Mutating a minibinder against a DsrE family protein

The target is a DsrE family protein from Pseudomonadota.

Target sequence: MLLITVSRPRSESVLRNLLGACRRKSCDVSVFFTGRGVQLLEDNEVLHALGDIKEAVACADSWKASYQFDCPVTSGSQTDHSRLIGEAQHVVSL

Starting binder sequence: SREEQLQEIMDRLVDALILASQLRSGPFAVVVPEGTDRSLVESTLSKAEELLASLDPDDPDAEIVRRVIEELREIRRELIEHEAQ

The predicted pose of the binder on its target:
Amino acid sequence: MLLITVSRPRSESVLRNLLGACRRKSCDVSVFFTGRGVQLLEDNEVLHALGDIKEAVACADSWKASYQFDCPVTSGSQTDHSRLIGEAQHVVSL
Amino acid sequence: SREEQLQEIMDRLVDALILASQLRSGPFAVVVPEGTDRSLVESTLSKAEELLASLDPDDPDAEIVRRVIEELREIRRELIEHEAQ
Repeated sequence: MLLITVSRPRSESVLRNLLGACRRKSCDVSVFFTGRGVQLLEDNEVLHALGDIKEAVACADSWKASYQFDCPVTSGSQTDHSRLIGEAQHVVSL
Repeated sequence: SREEQLQEIMDRLVDALILASQLRSGPFAVVVPEGTDRSLVESTLSKAEELLASLDPDDPDAEIVRRVIEELREIRRELIEHEAQ
């Protein structure tokens, strides 16, 4: 399983392309959004690309710091991030 | 086409990530011939660098290619460090 940790803004195109490649290669992938990385969840094409991956989680504190509406993916915490890191065979940081 | 080139280098990046993770191996380690995964990484870096050189620095696709190169260089570092042990 590959984990993509998204902690910076403006990586929508990179994330979409990486998820596309993971799908083509049948690679299990999960994504954790934290910090300003939660801004990528404003992009409907990102949300579409996330629709069939194993797990997508956003840090609840990071989301609430920037937005007042409900998070469009699973809301979680650093406990979830630590679990995903422990499950991952490789971590890519965006 | 540009789209096909981007997909190819991204697909090869994922292949490199899978290979790098397999070096940590499960309960029965498999001996991988020296240089096999390095050859994939080096050829993909070469293709990505050629693609980047053909792009306008402001092209949105150039950012994708720069991130692929960055990740491949990190994988190469990990492979070299692994071989030194």

All structures and binding effects described here come from computation rather than measurement.

The first variant changes the binder from V to W at position 14 and from I to Q at position 64. In the starting design, which serves as the baseline, binder V14 nestles among target A21, C22, K25 and C27, and binder I64 touches target S13. The predicted effect is strongly negative. The binder adopts a different pose, with W14 against target V14, N17 and L18, and Q64 has no lasting contact. The indole may be too large for the valine's site, although either mutation could contribute.

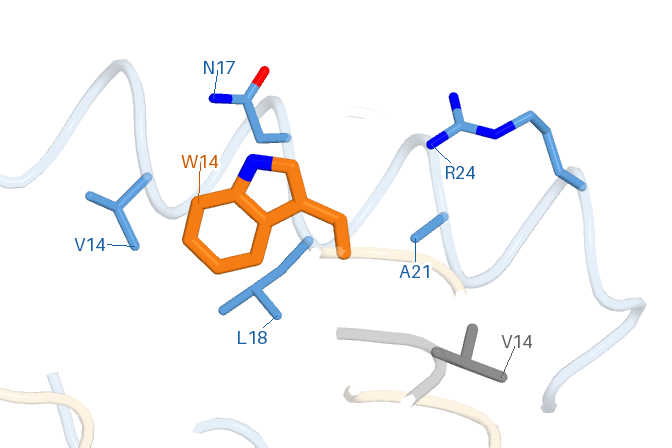
V to W at position 14 near target V14, N17, L18 and A21, with the old binder laid onto the new pose, the old side chain gray, the new one orange and target residues blue. These views use one predicted model apiece and draw its polar contacts as dashes; the text follows the consensus of the predictions, so the two can differ.

The mutation D to L at position 15 replaces an aspartate that forms a salt bridge with target K25. Predicted affinity is essentially unchanged, and the baseline stays. L15 finds no steady partner, suggesting that this salt bridge adds little net stability.

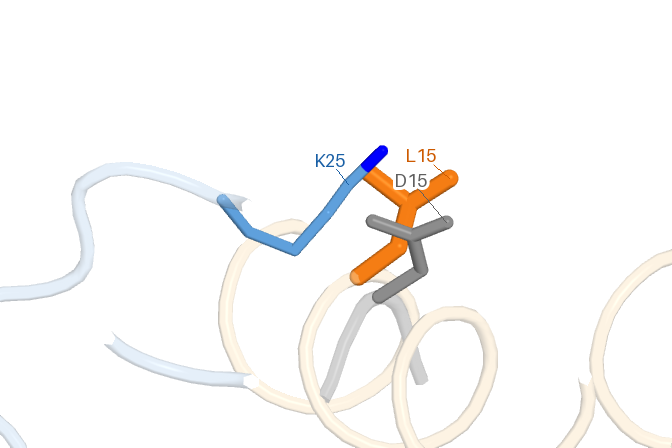
D to L at position 15, beside target K25.

Binder Q7 rests against target R24, and the next variant changes Q to R at position 7. The computed effect is neutral, so glutamine is retained. R7 still lies against target R24, now bringing like charges together. Any repulsion may be softened by water and the flexibility of both side chains.

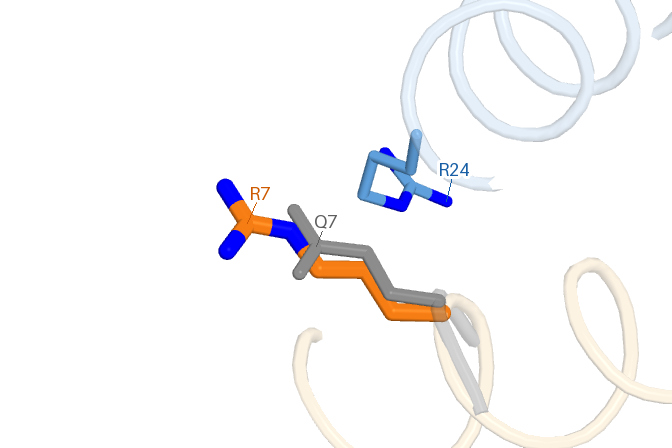
Q to R at position 7, beside target R24.

Another variant combines T to S at position 36 with E to M at position 78. Binder T36 is a loop residue without a regular target contact, while E78, in the third helix, hydrogen bonds to target H90. The pair is computed to be favorable and becomes the baseline. S36 remains out of contact, M78 lies against target H90, and binder L17 stops touching target L2 and H90. Methionine may suit the histidine ring because it can cover it without the cost of stripping water from a charge, but neither mutation is tested alone.

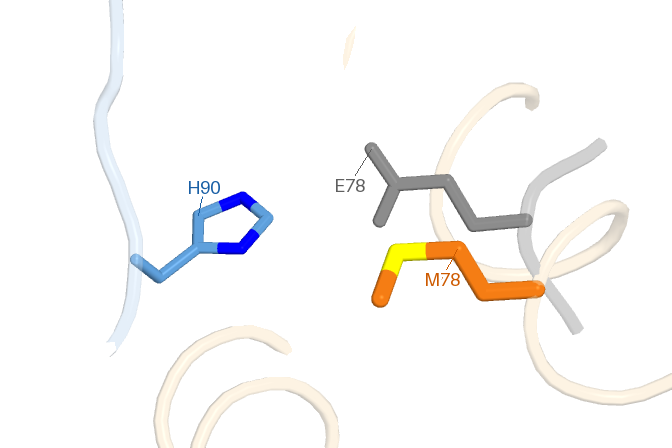
E to M at position 78, beside target H90.

Next come I to Y at position 18 and S to H at position 25. Binder I18, in the first helix, touches target C27, and the loop residue S25 only grazes target Q89. Predicted affinity decreases, and neither mutation is kept. Y18 still meets target C27 and hydrogen bonds to the backbone of target D28, while H25 leans on target Q89. Binder V14, however, loses target C22 and C27, so the new contacts may come at the expense of more useful packing nearby.

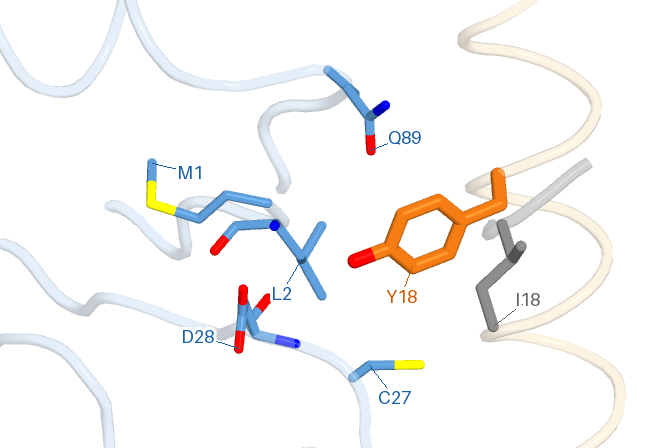
I to Y at position 18, with target L2, C27, D28 and Q89.

The mutations M to W at position 10 and M to H at position 78 replace methionines that touch, respectively, the target helix at N17, L18 and A21 and the target strand at H90. The predicted effect is negative, leaving the baseline in place. W10 contacts target V14, N17 and L18, and H78 has no stable partner, although binder L17 and R24 gain contacts with target H90. The loss of either methionine's packing could account for the result.

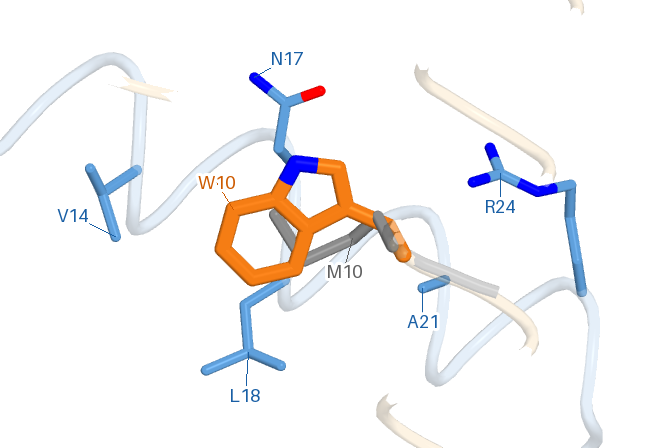
M to W at position 10, with target V14, N17, L18 and A21.

A further variant has L to D at position 17 and R to L at position 24. In the baseline, binder L17 sits against target V92, and binder R24 hydrogen bonds to the backbone of target Q89. The combination is computed to be highly unfavorable and is dropped. D17 touches and hydrogen bonds to target H90, L24 makes no persistent contact, and binder V14 loses target C22. Placing a carboxylate by a nonpolar surface is probably costly, and the missing bond to the backbone may add to the penalty.

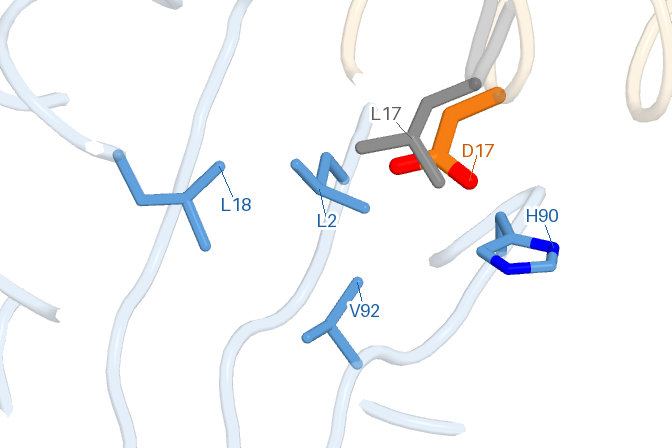
L to D at position 17, with target L2, L18, H90 and V92.

The single mutation M to R at position 10 again replaces the methionine lying across target N17, L18 and A21. Predicted affinity increases, and this variant becomes the baseline. R10 touches only target N17, and the pose shifts. Binder L17 and S21 gain backbone-mediated hydrogen bonds with target H90, and binder D15 settles against target K25. Binder L17 leaves target V92, binder I64 leaves target S13, and binder R67 is no longer near the like charge of target R8. Since the arginine itself touches less of the target, the benefit probably comes from this wider rearrangement.

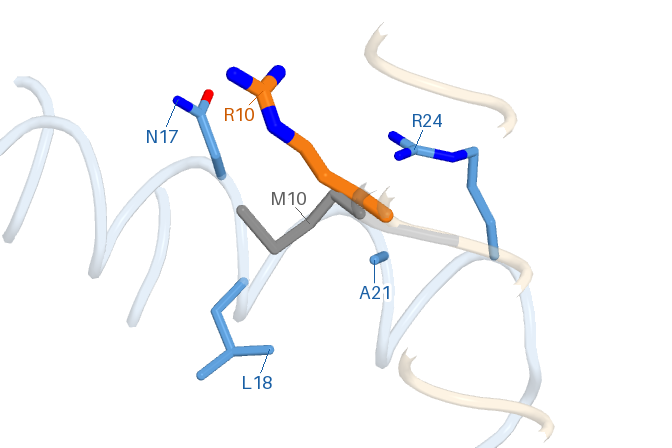
M to R at position 10, with target N17, L18, A21 and R24.

The change from Q to R at position 5 involves a residue of the binder's first helix that has no regular contact with the target. Its predicted effect is negative, and Q5 stays. The arginine has no steady contact either, so the contacts do not explain the result.

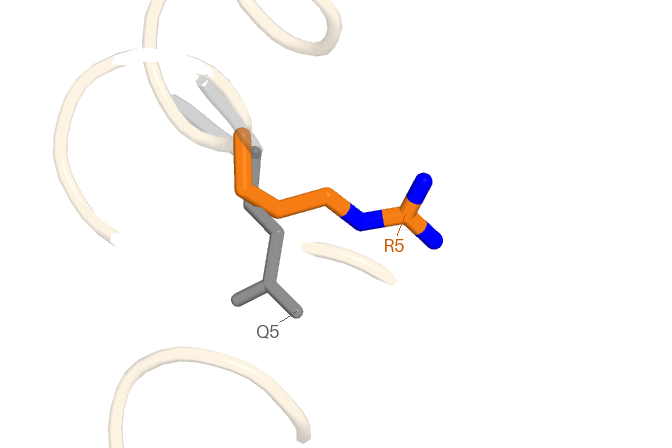
Q to R at position 5, with no target residue near enough to be drawn.

With V to F at position 14, the next variant alters the valine seated among target A21, C22, K25 and C27. Predicted affinity decreases sharply, and the baseline stands. F14 reaches target L2 and L18 but gives up C27. The pose shifts, bringing binder L17 and I18 into new contacts while breaking the hydrogen bond between binder L17 and target H90. Binder D11 and D15 also lose their packing against target R24 and K25. The ring seems to fit only by displacing the helix that carries it.

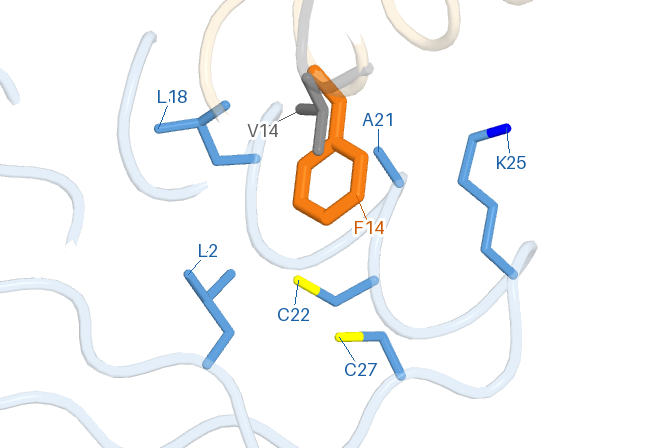
V to F at position 14 among target L2, L18, A21, C22, K25 and C27, with the old binder laid onto the new pose.

In the binder's second helix, L to W at position 40 replaces a leucine that touches target L18. This is computed to be very unfavorable, and leucine is kept. The variant cannot be placed on the target with confidence, so its contacts are unknown. One possibility is that tryptophan overfills the space available to leucine.

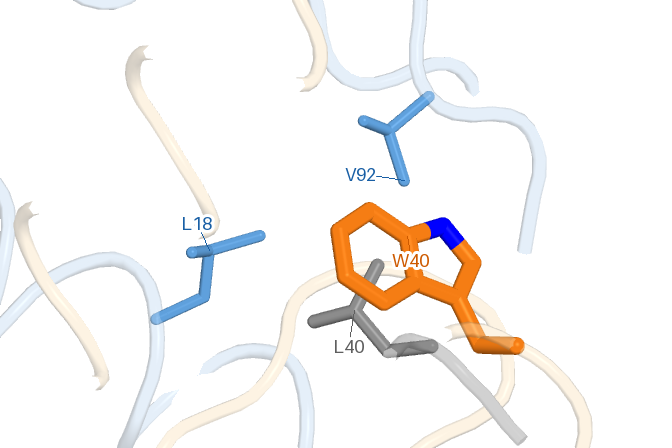
L to W at position 40 near target L18 and V92, with the variant laid onto the earlier design's pose.

Farther along the same helix, A to E at position 53 changes a residue with no consistent target partner. Predicted affinity stays about level, and the baseline is unchanged. E53 also stays clear of the target, which probably explains why the added charge is tolerated.

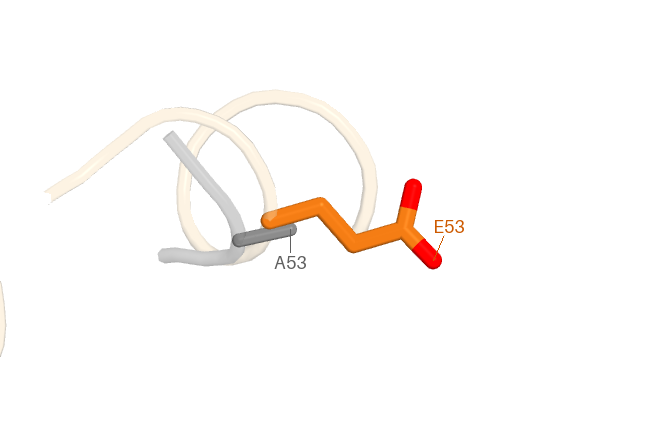
A to E at position 53, with no target residue near enough to be drawn.

The next variant pairs R to M at position 10 with K to R at position 47. Binder R10 touches target N17, whereas K47, in the second helix, does not engage the target. The predicted effect is negative, and the pair is set aside. M10 again spans target N17, L18 and A21, and R47 has no target partner. As the pose shifts, binder L17 meets target L2, H90 and V92, but binder L17 and S21 lose their hydrogen bonds with target H90. The added packing apparently does not make up for them.

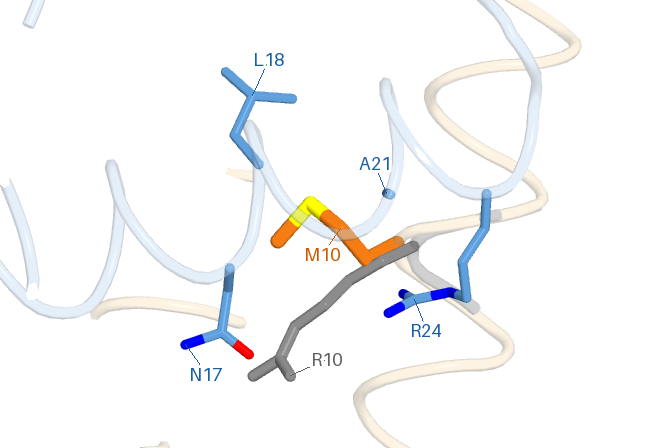
R to M at position 10, with target N17, L18, A21 and R24.

R to M at position 10 is then combined with A to E at position 53, replacing the arginine on target N17 and an alanine outside the interface. The result is computed to be unfavorable, so the baseline holds. M10 regains target L18 and A21, the pose shifts, and the same hydrogen bonds with target H90 disappear. Because E53 alone is neutral, the methionine is the likely cause.

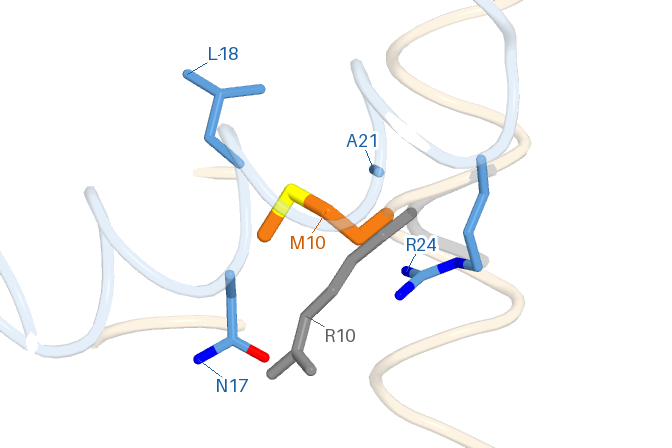
R to M at position 10, near target N17, L18, A21 and R24.

Another pairing is R to K at position 2 with R to M at position 10. Binder R2 has no lasting target contact, and R10 rests on target N17. Predicted affinity decreases greatly, and both arginines are retained. K2 remains free of the target, while M10 touches target N17 and L18. The shifted pose again lacks the hydrogen bonds with target H90, and binder D11 no longer lies against target R24. That loss may deepen the penalty, but the contacts reveal no direct role for position 2.

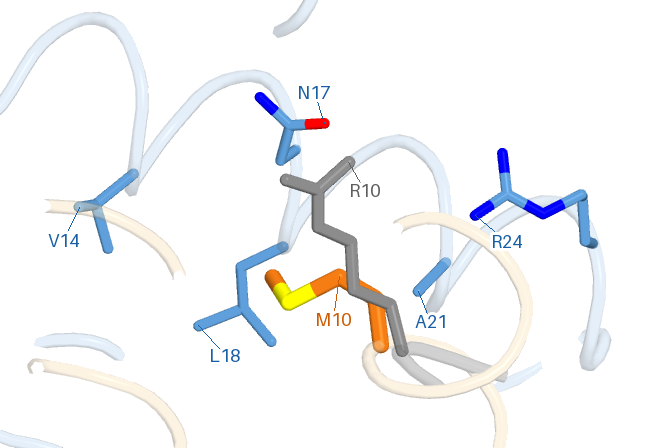
R to M at position 10, with target V14, N17, L18, A21 and R24.

The mutation V to M at position 14 puts a flexible side chain where valine meets target A21, C22, K25 and C27. Its predicted effect is large and negative, and valine stays. M14 touches the same residues, and binder R10 even gains a hydrogen bond to target N17, so the contacts alone do not explain the decline. Together with the tryptophan and phenylalanine variants, the result suggests a site suited to a compact side chain.

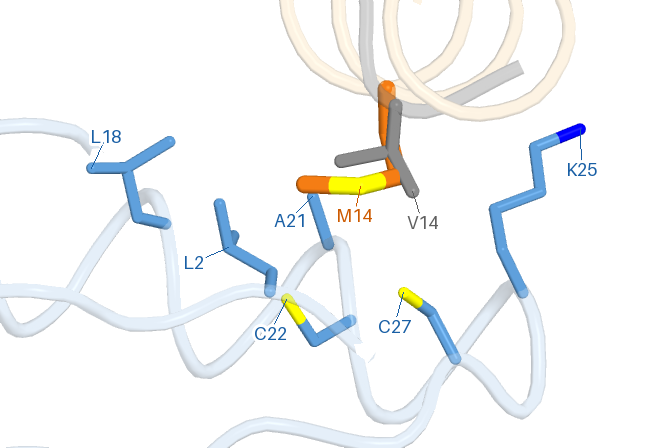
V to M at position 14, among target A21, C22, K25 and C27.

A variant with D to N at position 11 and D to E at position 15 alters two acidic residues of the first helix. Binder D11 forms a salt bridge with target R24 and touches target K25, while binder D15 forms a salt bridge with that lysine. The pair is computed to be unfavorable and is not adopted. N11 keeps its packing but offers target R24 only a hydrogen bond, whereas E15 preserves its salt bridge. The lost charge at position 11 is the likelier cause, given the earlier tolerance of leucine at position 15, although neither mutation is isolated.

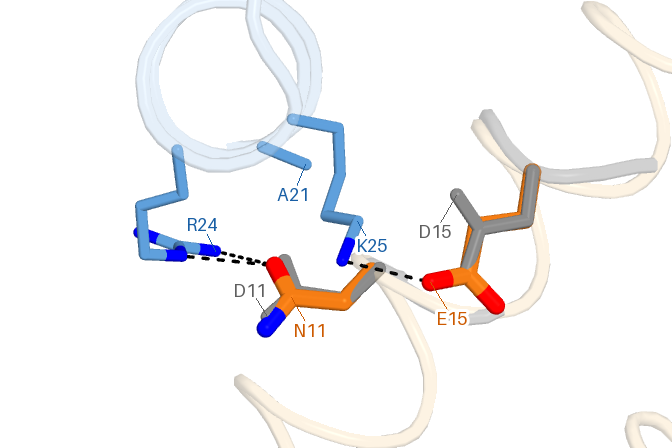
D to N at position 11 and D to E at position 15, with target A21, R24 and K25.

The best design overall carries M to R at position 10, T to S at position 36 and E to M at position 78. Its predicted affinity exceeds that of the starting design, and its interface is modelled with confidence.

Final binder sequence: SREEQLQEIRDRLVDALILASQLRSGPFAVVVPEGSDRSLVESTLSKAEELLASLDPDDPDAEIVRRVIEELREIRRMLIEHEAQ

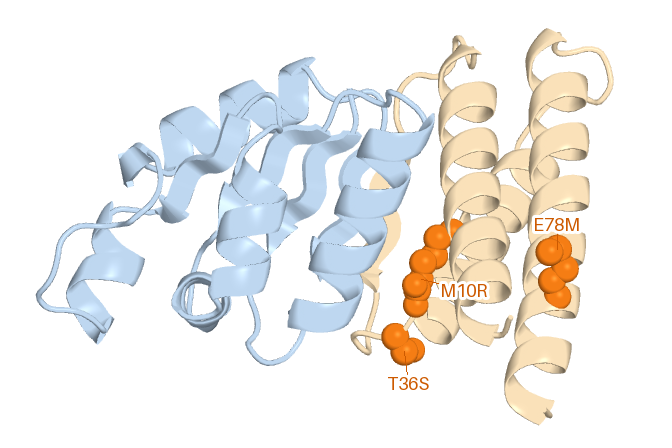
The whole final complex, with the target pale blue, the binder pale orange and the side chains that differ from the start as orange spheres.

The predictions favor a binder whose first helix fits closely against the target helix from N17 to K25. At its center, binder position 14 calls for a small nonpolar side chain, with valine preferred to every larger residue tried. Arginine is favored over methionine at position 10, apparently because it supports a pose in which binder L17 and S21 hydrogen bond with target H90. An aspartate at position 11 facing target R24 appears worth keeping, while positions 7 and 15 each tolerate a substitution in the starting design. Paired mutations give weaker support for aliphatic residues at positions 17 and 18 and for methionine at position 78, which has no steady target contact in the final model.

The final model also joins binder F28, V30 and V32 to the target strand at V91 and S93 through backbone hydrogen bonds, a pairing that no variant probes directly, and it places binder L40 against target L18. The predictions argue against added bulk at positions 14 and 40, more tentatively against a negative charge at position 17, and against extra packing gained at the cost of the hydrogen bonds from binder L17 and S21 to target H90.